The binder covers a surface made mostly of loops on a bacterial VOC domain-containing protein, where acidic side chains and an arginine lie among hydrophobic residues.

Target sequence: MTIGDGTTLLDIDHVHVFVADCAAARQWYARVLGLTPVPELEFWAREGGPLALSNPARTVTLALFEQSESVHRAIVALRVSGADFLAWQRDLSTAPDLAVRRADHAVAWSLYFADPDGNRFEITTYDHATVAAVIADN

Starting minibinder, 90 residues: SPRYADMTPDEIADALVEEAKPIVEEYDLTDEQFEKKLAVLKWQFAREIYRAKREARNDAEYQRAVEALRARYRDSIEILVEAYAAKKQQ

Structure prediction before any mutation:
Amino acid sequence: MTIGDGTTLLDIDHVHVFVADCAAARQWYARVLGLTPVPELEFWAREGGPLALSNPARTVTLALFEQSESVHRAIVALRVSGADFLAWQRDLSTAPDLAVRRADHAVAWSLYFADPDGNRFEITTYDHATVAAVIADN
Amino acid sequence: SPRYADMTPDEIADALVEEAKPIVEEYDLTDEQFEKKLAVLKWQFAREIYRAKREARNDAEYQRAVEALRARYRDSIEILVEAYAAKKQQ
């Protein structure tokens, strides 16, 4: 018998992200990923716990932990549509402080970048054909 | 007419918490842990409404999902309020 037998898992609730300076990271995540503090959970940050950040649709939640010497580095892939992938590529390219790398994985496209603390992010779409068509048209 | 037709998920969640305020005020529930637990319930409720909005095939399915979620979270809030009302009377 499987311990986790069934479909009772709903989603990934949140991801832990370690940063040297939560105030600076809050600004970075708002600008780059559109993630902002969750008002209902701000008491955790005031009490020495994590700063919870989420998108407007509340489908992505990061829990930021402030640690100046953490060796932990998050690696997070975030799914978008093919059209949104193209928009993300364009918008991220306007940020001079980001080193964005695009990869063609045959069945998917990914954009790779990092926050100032070295936490790594992918923006990924499985709508390969939509993106490929635009790139081919250059 | 559907009460939630023009409300965002965040507005629906706010409205449920607002419905509890008369009872909170009646028992003067100012315990810090109560307030945190209520805030967390609101947060969970809002997230579940956003999920229902994304997954619903039409407005009728969305309205039914919201009504079911609202009933569940109202029950949770009532249990929370009753626990702290009883604690306050000790």
């Amino acid at each position: 018998m499987t311990i986790g037998d069934g479909t009772t898992l709903l989603d990934i609730d949140h991801v832990h992200v370690f940063v040297a300076d939560c105030a600076a990271a809050r600004q970075w995540y708002a600008r780059v990923l559109g993630l902002t503090p969750v008002p209902e959970l701000e008491f955790w940050a005031r009490e020495g716990g994590p700063l919870a950040l989420s998108n407007p649709a509340r489908t992505v939640t990061l829990a930021l932990f402030e640690q100046s010497e953490s060796v932990h580095r998050a690696i997070v892939a975030l799914r978008v549509s093919g059209a949104d992938f193209l928009a993300w590529q364009r918008d991220l390219s306007t940020a001079p402080d980001l080193a964005v790398r695009r990869a063609d994985h045959a069945v998917a496209w990914s954009l790779y970048f990092a926050d100032p603390d070295g936490n790594r992010f992918e923006i990924t779409t499985y709508d390969h054909a939509t993106v490929a068509a635009v790139i081919a048209d250059n | 007419s559907p009460r939630y037709a023009d409300m965002t998920p965040d507005e629906i969640a706010d409205a449920l918490v607002e419905e509890a305020k008369p009872i909170v005020e009646e028992y003067d529930l100012t315990d810090e842990q109560f307030e945190k637990k209520l805030a967390v319930l609101k947060w969970q409720f809002a997230r579940e409404i956003y999920r229902a909005k994304r997954e619903a095939r039409n407005d009728a399915e969305y309205q039914r999902a919201v009504e079911a979620l609202r009933a569940r979270y109202r029950d949770s809030i009532e249990i929370l309020v009753e626990a702290y009302a009883a604690k306050k009377q000790q």

The binder's second helix supplies most of the starting contacts, reaching the target's Asp13, its Val38 to Glu47 stretch and its loop around Arg58. All structures and binding outcomes here are computed predictions, with no experiments behind them. Each step makes substitutions in the working design, the best binder so far, and is judged against it.

Q: Is Y50G/R57K predicted to reduce binding to the target?

A: No, predicted binding increases, and this becomes the working design. In helix 2, Tyr50 hydrogen-bonds to the backbone of target Pro56 and rests against Ala57 and Arg58, whereas glycine only grazes that loop. Binder Pro9 now meets target Ala57, so removing the ring may let the loop settle better, despite new like-charge pairings (binder Asp14 with target Glu40, binder Arg54 with target Arg79). Binder loop position 57 has no lasting contact either way, and neither substitution is tested alone.

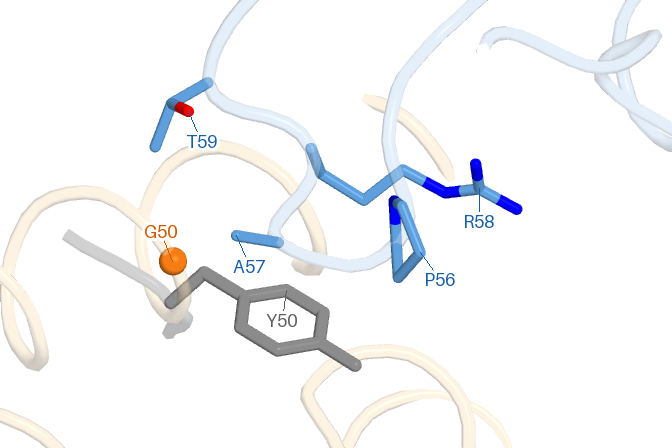
Y50G is shown with the old side chain gray, the new residue orange, and target Pro56, Ala57, Arg58 and Thr59 blue. Only one of the repeated predictions is pictured each time, with dashes for its possible hydrogen bonds; the description keeps to bonds found in a majority of the models.

Q: In the computational model, does R47A/R54Q tighten or loosen the complex?

A: It loosens it greatly, leaving no reliable pose. Binder Arg47 forms a salt bridge and a backbone hydrogen bond with target Asp13, and alanine's side chain can make neither. That loss probably outweighs any relief from removing the charge near target Arg79.

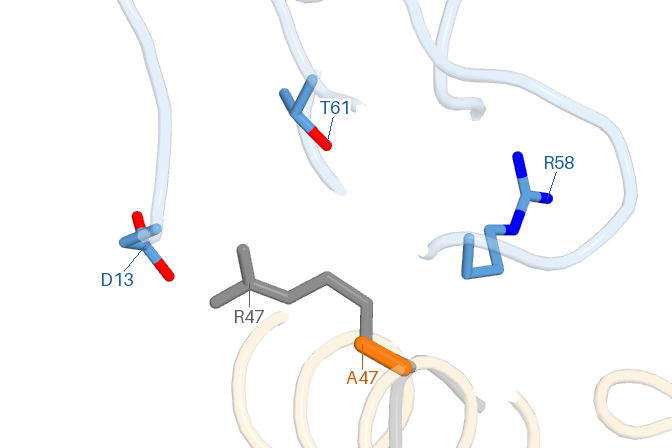
R47A appears beside target Asp13, Arg58 and Thr61.

Q: How does W43V/R54L affect the computed favourability of binding?

A: It goes down sharply. Trp43, in helix 2, spans target Val38, Glu40, Leu41, Ser54, Arg58 and Thr61, while valine reaches only Glu40 and Leu41. Binder Leu54 picks up target Thr59, and Arg47 adds a salt bridge to target Asp11, but these apparently cannot replace the broad ring.

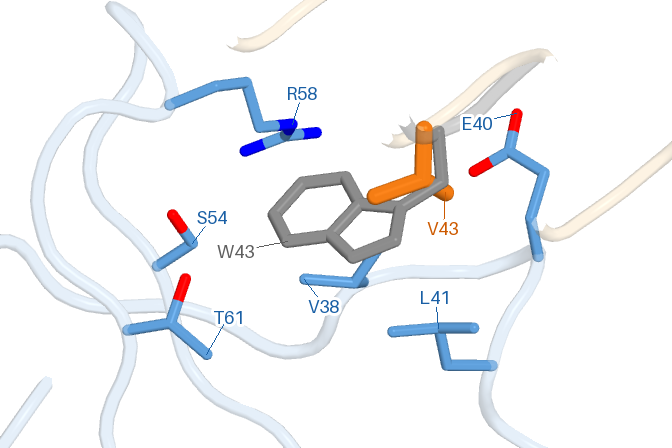
W43V is drawn with target Val38, Glu40, Leu41, Ser54, Arg58 and Thr61.

Q: I'm deciding whether to order E18A/R72K. Is it expected to bind better or worse than the working design?

A: Better; predicted binding improves, and both substitutions are kept. Positions 18 in helix 1 and 72 in helix 3 have no stable contact with the target before or after. An unfavourable pairing of binder Arg54 with target Arg79 disappears, which may help indirectly.

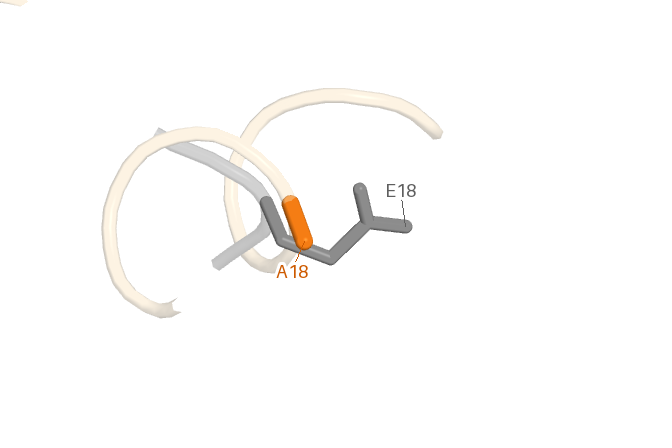
E18A is shown with no target residue near enough to draw.

Q: Does A39K/W43I reduce predicted binding?

A: Yes, severely, and the binder can no longer be placed with confidence. In helix 2, Ala39 lies against target Glu40. Lysine might complement that acid, but the accompanying isoleucine probably cannot cover the patch that Trp43 fills.

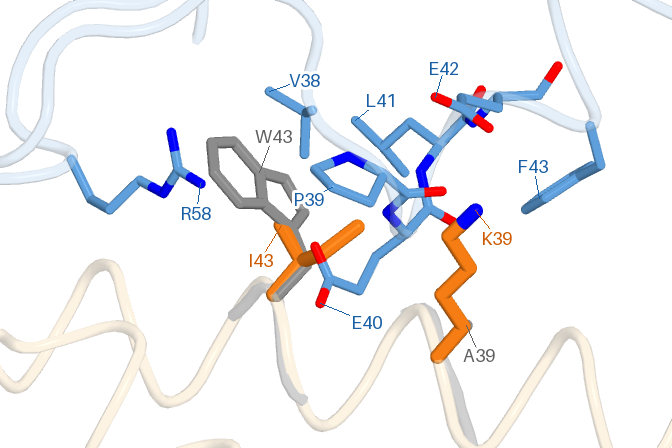
A39K/W43I is overlaid on the earlier pose, near target Val38 through Phe43 and Arg58.

Q: Does A39H/G50R tighten or loosen the modelled complex?

A: It loosens it drastically, and no dependable arrangement emerges. Both substitutions enlarge small helix 2 residues, Ala39 beside target Glu40 and Gly50 beside target Ala57 and Thr59. Crowding is plausible at either site, and the new arginine may also repel target Arg58.

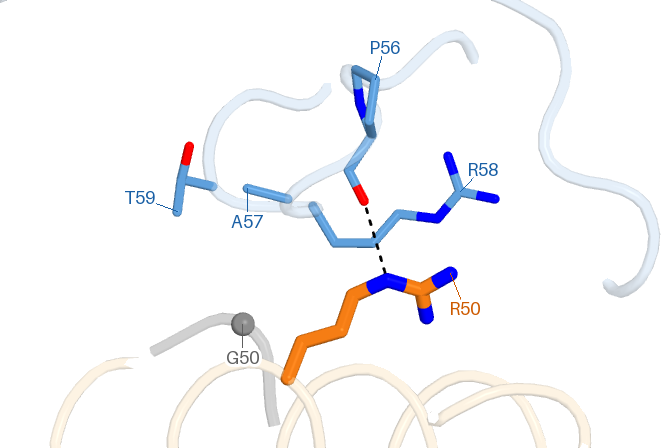
G50R appears beside the target loop from Pro56 to Thr59.

Q: What does W43D/A46N do to the predicted favourability of binding?

A: It falls steeply, leaving the pose uncertain. Aspartate replaces the binder's large aromatic surface with a negative charge near target Glu40, a likely mismatch. Asparagine also adds bulk where binder Ala46 just brushes target Arg58.

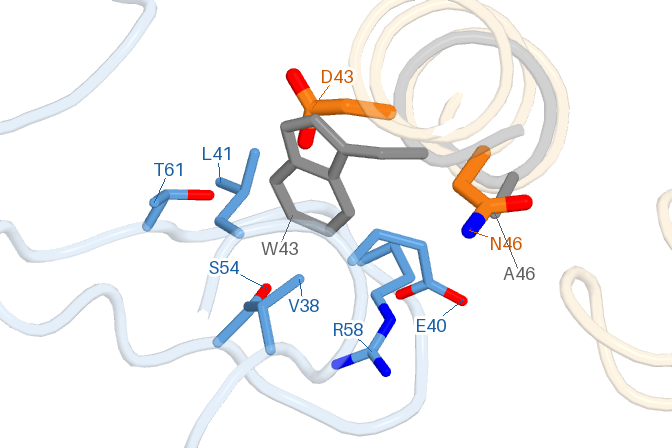
W43D/A46N is laid onto the earlier pose, with target residues including Glu40, Leu41 and Arg58.

Q: If I order E32L/R47E, should I expect better or worse binding?

A: Much worse; the prediction yields no convincing complex. Leucine removes a helix 2 acid that sits near target Glu47, which could be useful. However, reversing the charge at binder position 47 turns the attraction to target Asp13 into a likely repulsion.

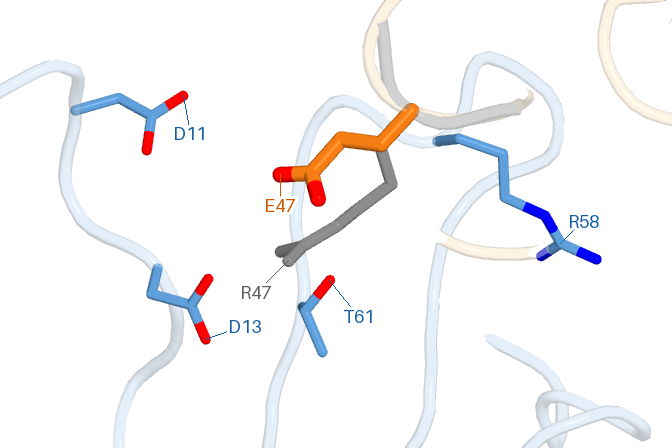
R47E is overlaid on the earlier pose beside target Asp11, Asp13, Arg58 and Thr61.

Q: Is A39R/G50Y expected to reduce binding?

A: Yes, predicted binding drops a long way. The restored Tyr50 regains its contacts with target Pro56 to Arg58, but binder Pro9 loses target Ala57 and Trp43 loses target Ser54. Binder Arg39 still touches target Glu40 but approaches the target's positive Arg46. Bulk and repulsion may both contribute.

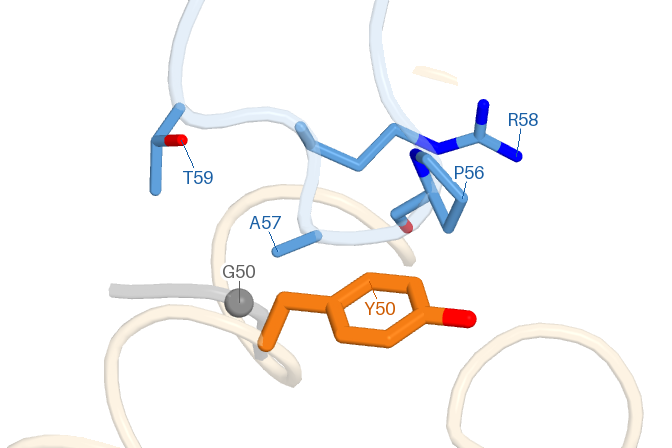
G50Y is shown with target Pro56, Ala57, Arg58 and Thr59.

Q: In the model, is the complex tighter or looser with K36I/G50L?

A: Far looser. Lys36, in helix 2, lies against target Phe43 and pairs with target Glu47, and isoleucine keeps only the packing. Leu50 presses on target Ala57 and Arg58, while binder Pro9 and Val40 lose their contacts with target Ala57 and Phe43, respectively. This again suggests that bulk at position 50 shifts the fit.

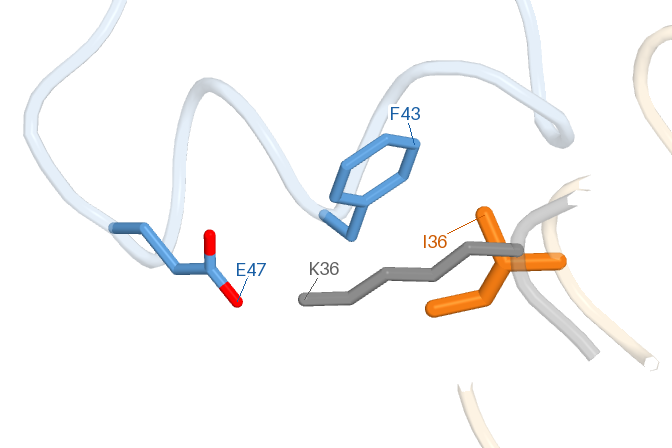
K36I appears beside target Phe43 and Glu47.

Q: How is the computed favourability of binding affected by R47F/R51E?

A: It goes down heavily, with no trustworthy pose. Phenylalanine cannot keep the salt bridge to target Asp13. One helical turn along, Arg51 skims target Leu10, Asp11 and Thr59, so glutamate there probably faces another acid.

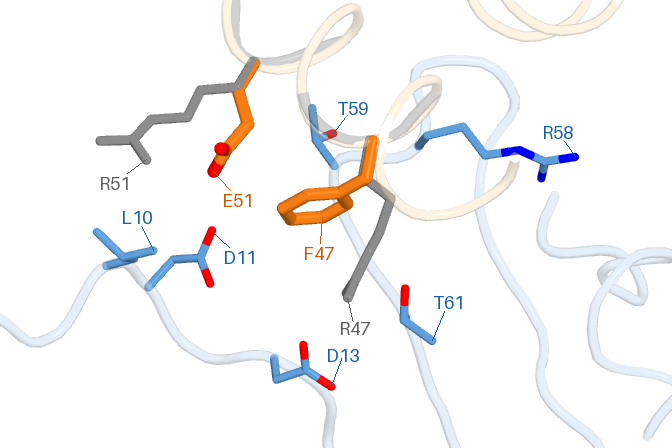
R47F/R51E is laid onto the earlier pose, with target residues including Asp11, Asp13 and Thr59.

Q: I'm considering D10E/K36F. Is it predicted to bind better or worse?

A: Far worse, and the model finds no settled placement. Asp10, in helix 1, pairs with target Arg58, and glutamate preserves that charge. Phenylalanine cannot reproduce the bridge from Lys36 to target Glu47, which may be the larger loss.

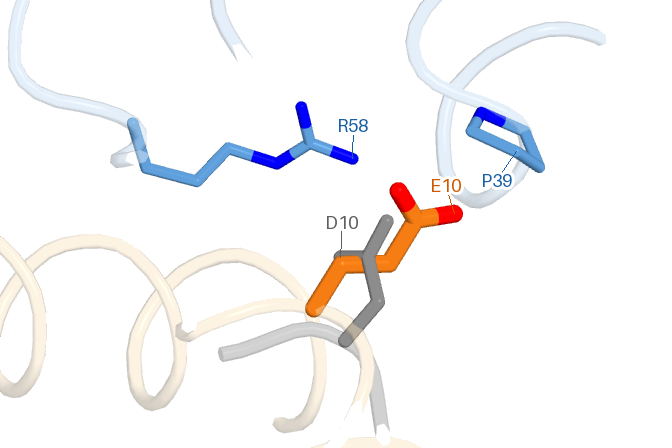
D10E is drawn with target Pro39 and Arg58.

Q: Does R47K/R74M reduce modelled binding?

A: No, it holds about level, and the working design stays as it is. Lys47 keeps the salt bridge to target Asp13 but loses arginine's backbone hydrogen bond and its contact with target Arg58, suggesting that the charge matters most. Position 74, in helix 3, has no persistent target contact with either side chain.

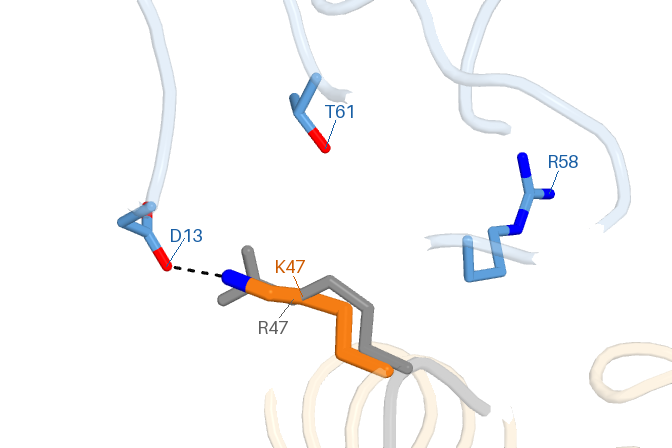
R47K appears beside target Asp13, Arg58 and Thr61.

Q: Does R47H/R51F tighten or loosen the predicted complex?

A: It loosens it substantially. Binder His47 hydrogen-bonds to target Asp11 and the Arg58 backbone, and Phe51 lies against target Asp11 and Thr59. The Asp13 salt bridge is gone, however, and these contacts seem poor compensation for removing positive charge from an acidic patch.

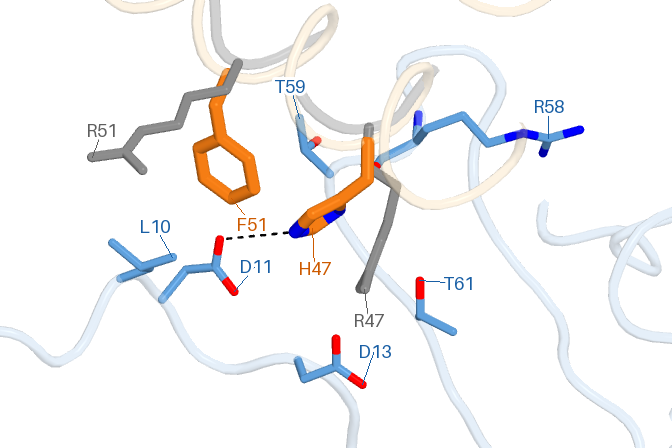
R47H/R51F is shown with target residues including Asp11, Asp13, Arg58 and Thr59.

Q: How does the modelled favourability of binding respond to R47W/R51N?

A: It drops sharply, and the binder's placement becomes unreliable. Both helix 2 arginines give way to neutral residues, presumably leaving target Asp11 and Asp13 without a complementary charge.

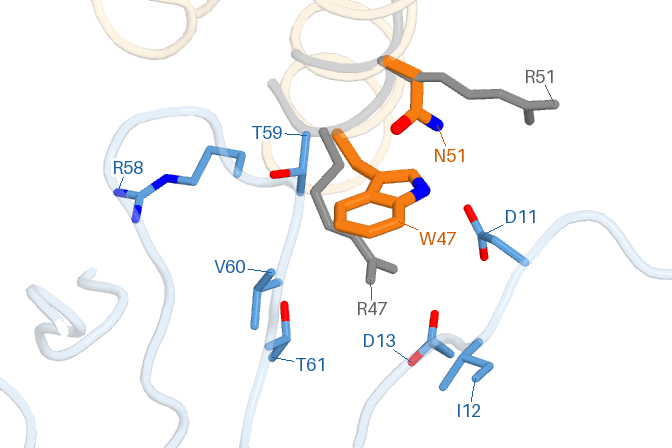
R47W/R51N is overlaid on the earlier pose, near target Asp11 to Asp13 and Arg58 to Thr61.

Q: Suppose I order Y62A/A83E. Is it expected to bind better or worse?

A: Better; computed binding improves, and both substitutions join the working design. These helix 3 positions make no consistent contact with the target before or after, so the contacts do not explain the gain.

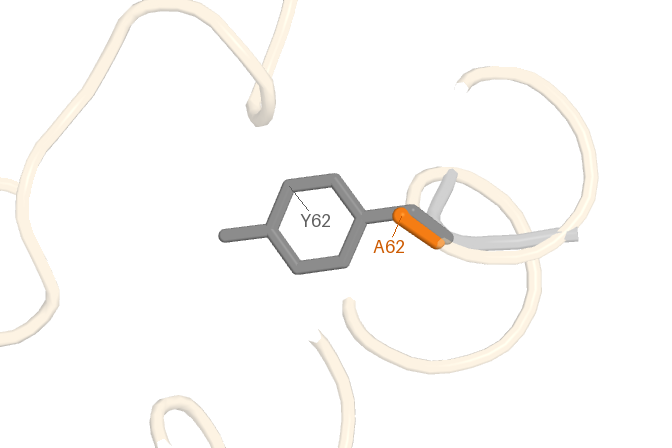
Y62A is shown with no target residue within drawing range.

Q: Does P9S/D10A reduce predicted binding?

A: Yes, it reduces it. In helix 1, both new residues make backbone hydrogen bonds with target Pro56, and Ser9 also bonds to the backbone of target Ala57. Yet the Asp10 salt bridge to target Arg58 vanishes and binder Val40 leaves target Phe43, losses that appear to outweigh the new bonds.

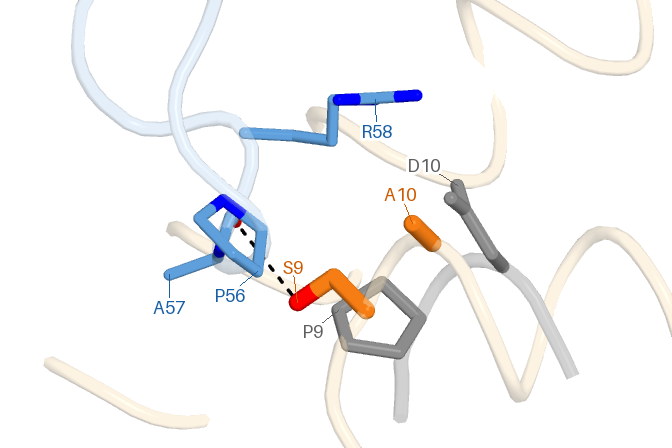
P9S/D10A appears beside target Pro56, Ala57 and Arg58.

Q: In the model, does D10E/R47K tighten or loosen the complex?

A: It loosens it. Binder Glu10 still pairs with target Arg58, and Lys47 with target Asp13, though the hydrogen bond to the Asp13 backbone is lost. Since lysine is tolerated alongside R74M, the longer acid may be responsible, but D10E is never tested alone.

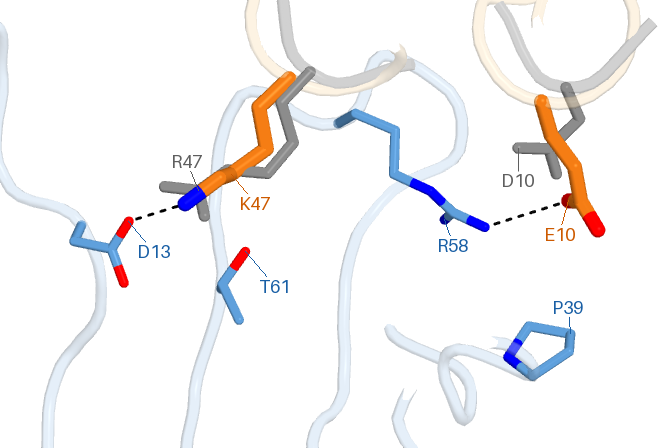
D10E/R47K is drawn with target Asp13, Pro39, Arg58 and Thr61.

The best design overall carries E18A/Y50G/R57K/Y62A/R72K/A83E. It is predicted to bind far better than the starting design, with a confidently modelled interface.

Final sequence: SPRYADMTPDEIADALVAEAKPIVEEYDLTDEQFEKKLAVLKWQFAREIGRAKREAKNDAEAQRAVEALRAKYRDSIEILVEEYAAKKQQ

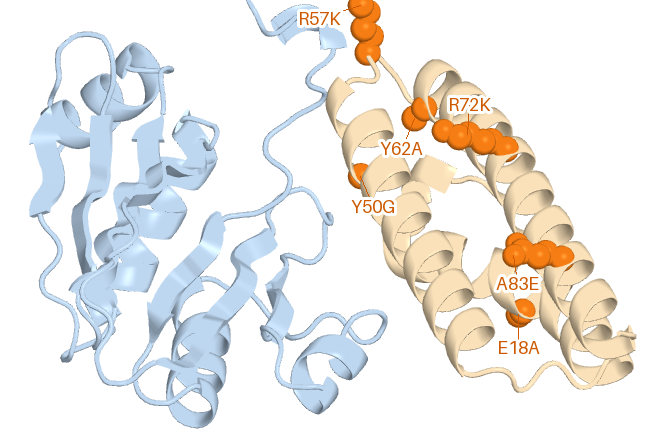
The final complex shows the target in pale blue and the binder in pale orange, with side chains that differ from the start as orange spheres.

Against this target, the predictions favour a helix with a broad aromatic residue flanked by positive charges. Binder Trp43 covers the patch around target Val38 and Leu41. To one side, Lys42 pairs with target Glu40, and Lys36 pairs with target Glu47 while joining Val40 against target Phe43. To the other, Arg47 engages target Asp13 and, in the final model, Arg51 engages target Asp11. From helix 1, Pro9 meets target Ala57 and Asp10 pairs with target Arg58.

The predictions also favour keeping binder positions 39 and 50 small. They disfavour shrinking Trp43, removing the positive charge at 36 or 47, and replacing Asp10, even where new hydrogen bonds form. Because every step changes two residues, these preferences are inferences from recurring patterns.